Mutations in a minibinder against an Aviadenovirus immunoglobulin subtype domain-containing protein

Target, the Aviadenovirus protein or one domain of it: MESTTVSSILLLSFFVSSIESYTLLHNFTALTGSVLTLPYKGHDRPFKFEWRLRDQTKVAISDPSTGVTYPLGPLEGRVHLNGSALIVTPLRLSDAGTYTILSEDSTGTEIGYSYYVEVRGTERSLLFLHDIPFPLFSYR

Starting binder, 75 residues: MEEELTREERQFVVAFMDALNKGFKERLDELEEEAKKAGLKLDKRALWKLYGGARGKIEDALAEELREIRRRARQ

Backbone model:
């Protein structure tokens, strides 16, 4: 029991480290109810690629053997690929977090890239100024 | 009037909903095993979609409760 627990901790630590070694984080801030678009980054000619959430849940896969598929999960009915870009709509507060695009070329070399997505409420609730003609934040 | 959630409140919403998603997946997998024993096929995709709608309502209610707690604390 104690040995199994130590092994689980080490495996989790290694897994987190591996994710960080693949990626440069880019930040997105988006509004609830909007369309989140995450552009593809990775190999120029990927053999396959997949999008994952921070917990490694796969949410979209492009694989020549199966085509485009959408694994079951919390984005069900709200996710699709536009080309290689990930589209999430309508966006919810709980969709915030890290999204990772993993691509693999024909030689099996894998590249990972991550986005950190922050989701916020309406601009009116941030401002409390109902006479302002447009939101103070522009982050589409 | 809806106030914007703080960063900590948003992090709590994310963590709460992550736990809920994990619990739903686990219960769904258990239900699938029971259905197999009865010779039935569970439509897991339909249930994830149905859950997705309910989860949105739970998330909205959680966000409002956090706002209300903060309002009361400012009294």
């Amino acid at each position: 029991m104690e040995s199994t627990t130590v092994s689980s901790i080490l495996l989790l630590s290694f897994f987190v480290s591996s994710i960080e070694s693949y990626t440069l984080l880019h930040n997105f801030t988006a509004l609830t109810g909007s369309v989140l678009t995450l552009p593809y980054k990775g190999h120029d000619r990927p053999f396959k690629f997949e999008w994952r959430l921070r917990d490694q849940t796969k949410v979209a896969i492009s694989d020549p053997s199966t085509g485009v598929t959408y694994p079951l999960g919390p984005l069900e009915g709200r996710v699709h690929l536009n080309g290689s870009a990930l589209i999430v709509t309508p966006l919810r507060l709980s969709d915030a977090g890290t999204y990772t695009i993993l691509s693999e070329d024909s030689t099996g070399t894998e590249i990972g890239y991550s986005y950190y997505v922050e989701v916020r409420g309406t601009e009116r609730s941030l401002l409390f100024l109902h006479d302002i003609p447009f939101p103070l934040f522009s982050y589409r | 009037m809806e106030e914007e959630l703080t960063r900590e409140e948003r992090q709590f919403v994310v963590a709460f909903m992550d736990a809920l998603n994990k619990g739903f997946k686990e219960r769904l997998d258990e239900l699938e095993e029971e259905a197999k024993k009865a010779g039935l096929k569970l439509d897991k995709r339909a249930l994830w979609k149905l859950y997705g709608g309910a989860r949105g309502k739970i998330e909205d209610a959680l966000a409002e409760e956090l706002r209300e707690i903060r309002r009361r604390a400012r009294q």

The site on the target consists mostly of loops, with adjoining strand and helix segments. Binder helix 2 lies along target L72, G73, P74 and E76 and continues past R92, L93 and S94. Helix 1 and the loop before it reach target R54, S94, E118 and R120. All structures and binding outcomes described here are computed, not measured. Each mutant is made from, and compared with, the best design so far, called the baseline.

Put simply, K49R is predicted to make the binder stick to the target more tightly. Binder K49, in helix 2, only grazes target E76, whereas R49 lies against it and forms a salt bridge. The longer reach and broad guanidinium group of arginine probably suit this carboxylate better. K49R enters the baseline.

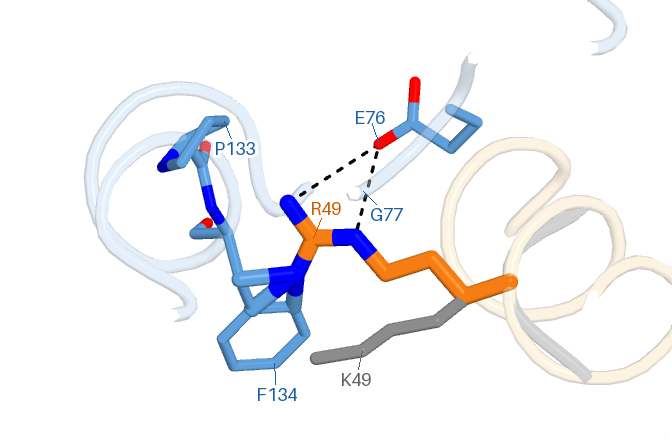
K49R near target E76, with the old binder laid onto the new pose, the old side chain in gray, the new one in orange and target residues in blue. Each close-up shows one of several predicted models, with close polar atoms joined by dashes; the text goes by what most predictions agree on, which may be fewer bonds.

The R7Y/E59M mutant is predicted to bind much less tightly than the baseline. Binder R7, in helix 1, forms a salt bridge with target E118, while E59, in helix 2, hydrogen-bonds to S94 and to the backbone of L93 and S94. Tyrosine lacks the charge for the first role, and methionine is a poor acceptor for the second. The mutant cannot be placed reliably on the target, and either mutation could be responsible.

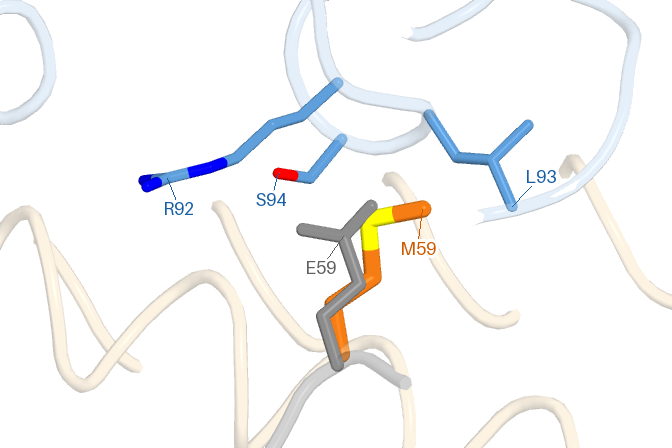
E59M near target R92, L93 and S94, with the mutant laid onto the earlier pose.

Compared with the baseline, I69A produces looser predicted binding. Neither residue at this helix 2 position makes steady contact with the target, yet the pose shifts and binder D60 gains a hydrogen bond to the backbone of target S125. The contacts do not explain the loss, though the larger isoleucine may support the binder's own fold.

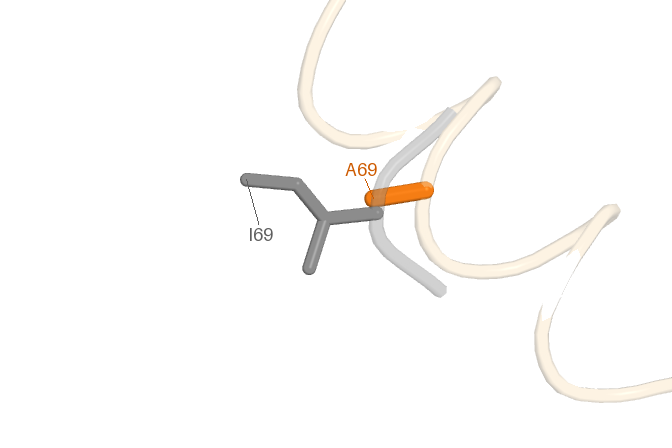
I69A, with the old binder laid onto the new pose and no target residue close enough to draw.

E2A with G52H is a large predicted loss for binding. Binder E2, in the N-terminal loop, rests on target T122 near the like-charged E123, and G52, in helix 2, makes a backbone hydrogen bond to target R92. No dependable pose emerges for the mutant. Histidine may be too bulky where glycine allows a close approach, but its effect cannot be separated from that of E2A.

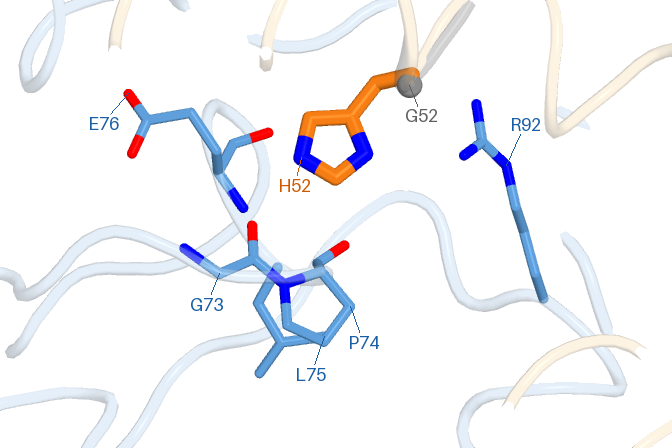
G52H near target P74, E76 and R92, with the mutant laid onto the earlier pose.

As far as binding the target goes, G56D is predicted to be beneficial. Binder G56, in helix 2, hardly reaches target R92, whereas D56 sits against it in a salt bridge. Elsewhere, binder N21 gains contact with target P74, binder R55 is no longer close to the like-charged R92, and G52 loses its hydrogen bond. The gain could come from the charge pair, these adjustments or the replacement of a flexible glycine in a helix. G56D is carried forward.

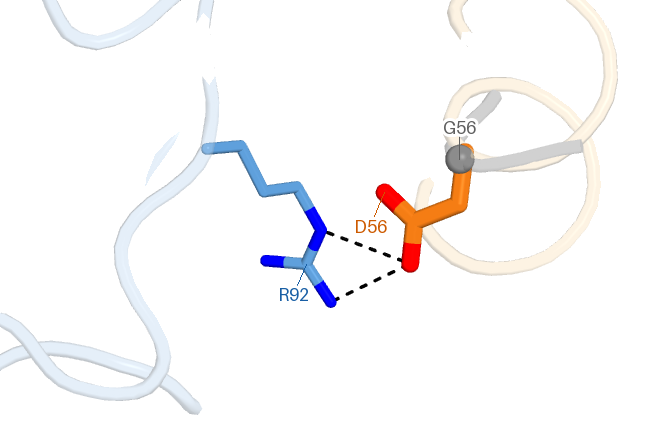
G56D beside target R92.

The N21Y/D60L mutant is a large predicted regression from the baseline. In helix 1, Y21 keeps the contact of N21 with target P74 and adds a hydrogen bond to T57. In helix 2, L60 touches target E123 and R124 but gives up the salt bridge of D60 with R124. The pose shifts, so that binder R45 loses its hydrogen bond to the target Y70 backbone and binder W48 leaves P74. New contacts from binder E4 and R10 apparently do not compensate, and neither mutation can be singled out.

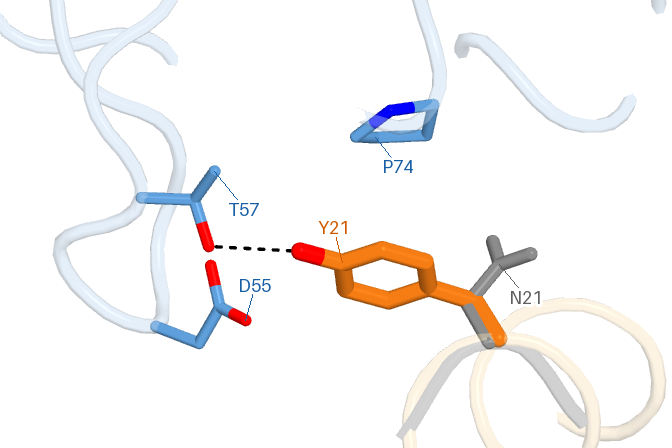
N21Y near target D55, T57 and P74, with the old binder laid onto the new pose.

Together, N21D and G52A are predicted to make the binder hold the target more tightly. Binder D21 touches target P74 as N21 does, and neither glycine nor alanine at 52 now makes steady contact. The differences lie elsewhere: binder E2, E4 and R10 gain contact with target T122, G121 and L93, respectively, while E59 no longer rests on L93. Alanine may steady helix 2, and aspartate may suit an arginine-rich site, but the credit cannot be divided. Both mutations join the baseline.

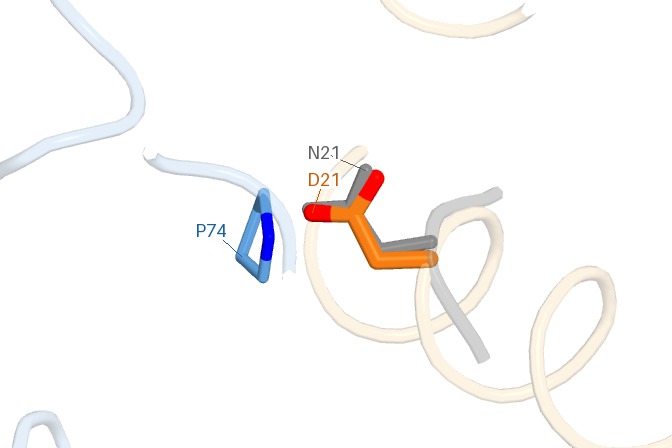
N21D beside target P74.

The E4K mutant is expected to bind less tightly than the baseline. Binder E4, in the N-terminal loop, forms a salt bridge with target R120 and a hydrogen bond to the backbone of G121. K4 makes no steady contact, and binder E2 and R10 lose their contacts with T122 and L93. Reversing the charge opposite R120 probably loosens this end of the binder.

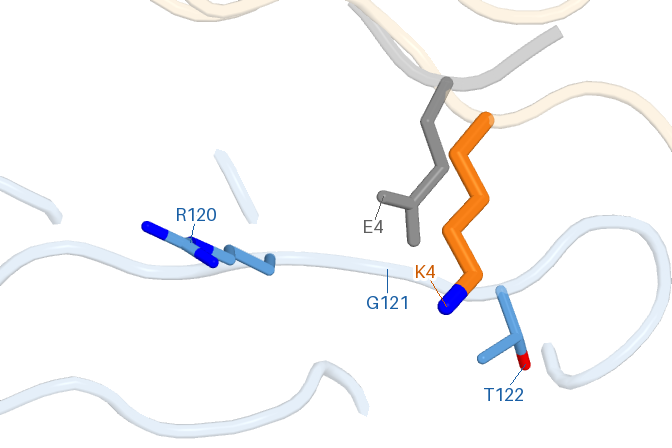
E4K near target R120, G121 and T122.

Relative to the baseline, M17N gives much looser predicted binding. Binder M17, in helix 1, lies against target S94, and N17 keeps that contact and even adds a hydrogen bond. Binder R55, however, comes near the like-charged target R54 in place of R92. The new bond may not make up for losing methionine's longer nonpolar side chain.

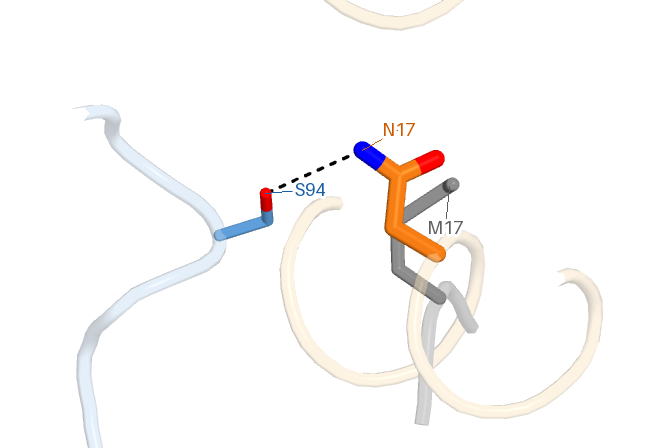
M17N beside target S94.

M17Y is a large loss for binding in the prediction. Binder Y17 still touches target S94, but the pose shifts. Binder D60 loses contact with target E123, while R10 gains a salt bridge with E118 and E59 regains contact with L93. A rigid ring with a polar tip may fit poorly where methionine can bend.

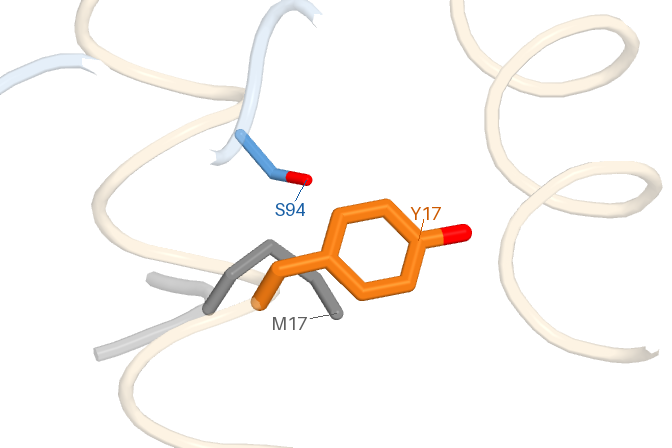
M17Y beside target S94.

For binding to the target, D56A is predicted to be about neutral. Binder A56 gives up the side-chain contact and salt bridge with target R92 but keeps a backbone hydrogen bond to it. The bridge thus appears dispensable in this baseline, perhaps because binder E59 and D60 also pair with R92. The earlier gain from G56D may owe as much to replacing glycine as to adding charge. The baseline keeps D56.

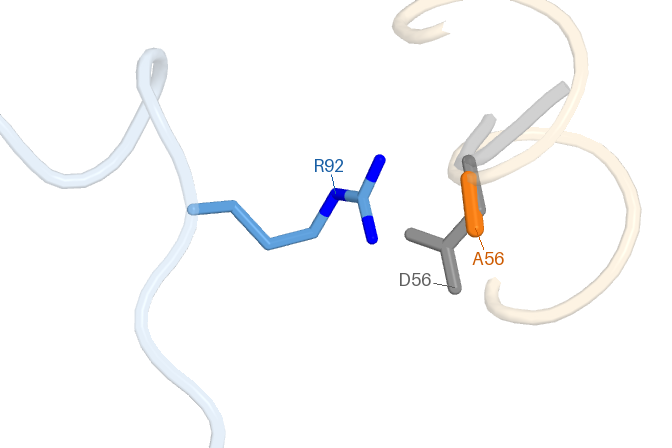
D56A beside target R92.

D18Y is a computed step back from the baseline. Binder D18, in helix 1, forms a salt bridge with target R54, whereas Y18 rests on the neighboring D55 instead. Binder D21 also loses contact with target P74, and R10 with L93. The charge pair probably holds helix 1 in place better than the ring can.

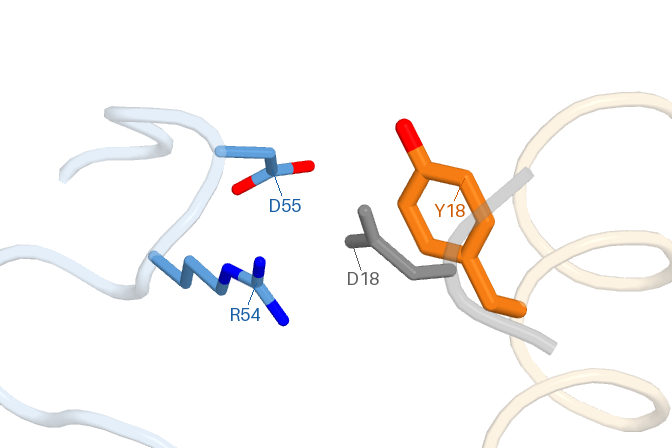
D18Y near target R54 and D55.

R55L is predicted to make the binder stick much less tightly. Binder R55, in helix 2, hydrogen-bonds to target S94 despite lying near the like-charged R78 and R92. L55 offers no such bond and only brushes P74. The pose shifts, and binder E2 and E4 slip off target T122 and G121. The reach and hydrogen bonding of arginine seem to outweigh any repulsion.

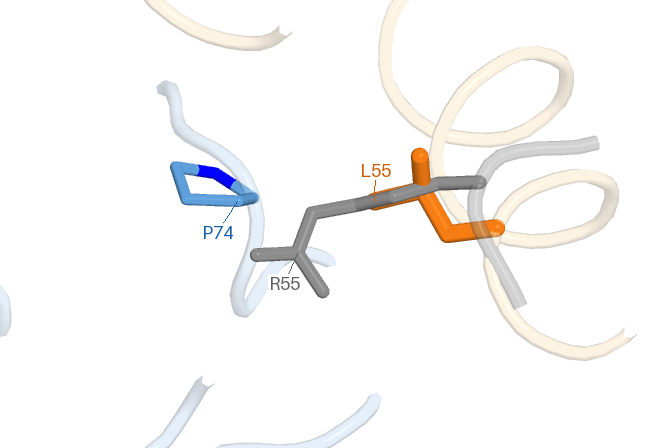
R55L near target P74, with the old binder laid onto the new pose.

The modelled D21K mutant binds far less tightly than the baseline. Binder D21 sits against target P74, and with lysine there no reliable pose is found. A long, positive side chain may be hard to accommodate beside P74 or may be repelled by the site's arginines, although no contacts are available to confirm either reason.

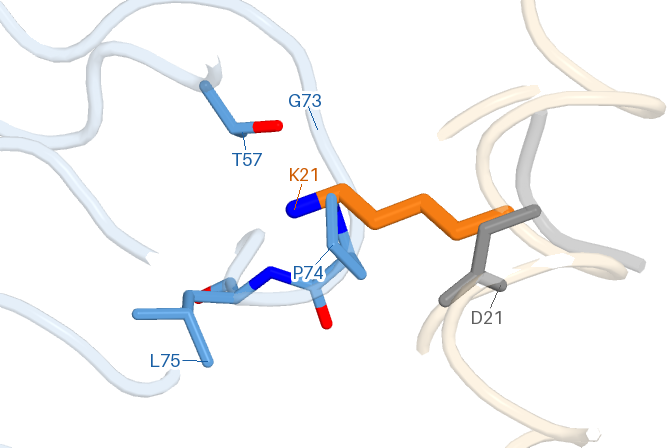
D21K near target T57, G73 and P74, with the mutant laid onto the earlier pose.

Against the baseline, E4H with A63S yields weaker predicted binding. Binder H4 loses the salt bridge with target R120 and the hydrogen bond to G121, and only skims G121 and E123. Position 63, in helix 2, trades a faint contact with target E123 for one with L93. Binder E2 and R10 lose the same contacts as in E4K, which points toward position 4 without excluding A63S.

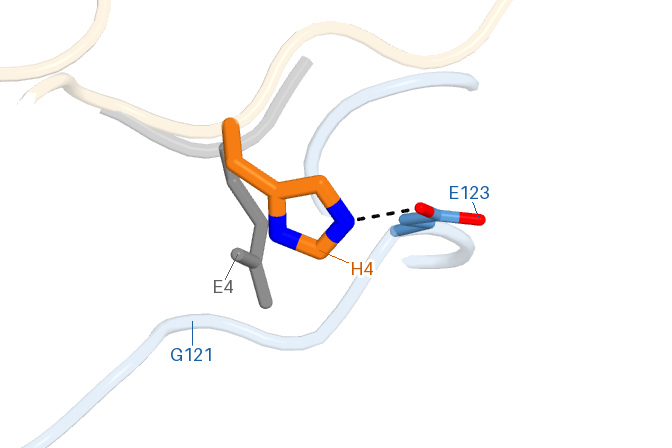
E4H near target G121 and E123, with the old binder laid onto the new pose.

M17F is predicted to be detrimental to binding. Binder F17 keeps the contact with target S94, but R10 loses its hydrogen bond to the target V119 backbone. The loss is smaller than with asparagine or tyrosine, consistent with a position that prefers a nonpolar side chain and does best with a flexible one.

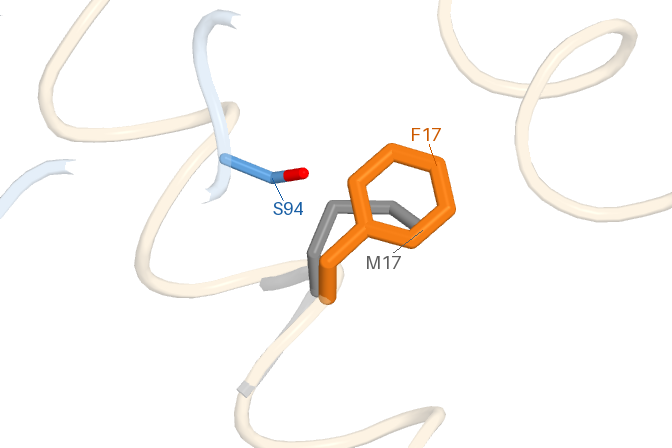
M17F beside target S94.

The best design overall carries N21D, K49R, G52A and G56D. It is predicted to bind far better than the starting binder, and its interface is modelled with confidence.

Final binder: MEEELTREERQFVVAFMDALDKGFKERLDELEEEAKKAGLKLDKRALWRLYAGARDKIEDALAEELREIRRRARQ

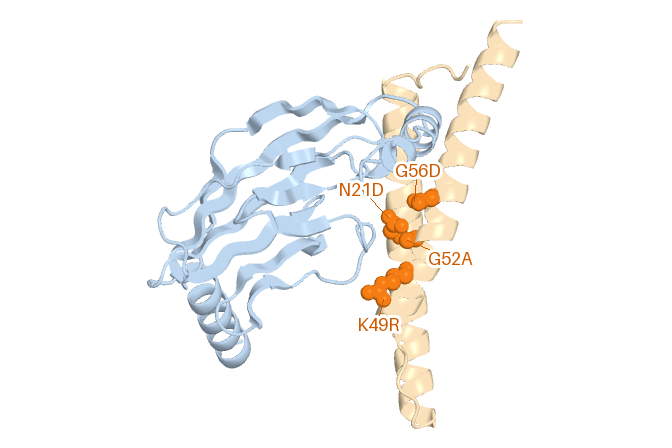
The final complex, with the target in pale blue, the binder in pale orange and the side chains that differ from the start as orange spheres.

The predictions favor a binder that complements the target's charges. This means acidic residues at binder positions 4 and 18, opposite target R120 and R54, and arginine at 49, opposite E76. Position 17 does best with flexible, nonpolar methionine against target S94, position 55 with an arginine that hydrogen-bonds to S94, and position 21 with a short side chain such as aspartate beside P74. Position 56 accepts aspartate or alanine, and 52 accepts a small residue. Binder K44, R45 and W48 cover the target loop from Y70 to E76, while R7 pairs with E118 and E59 and D60 with R92, although none of these is tested alone.

The predictions disfavor lysine at 4 or 21, asparagine or an aromatic ring at 17, tyrosine at 18 and leucine at 55. They also disfavor trimming I69 to alanine, even though it makes no steady contact with the target.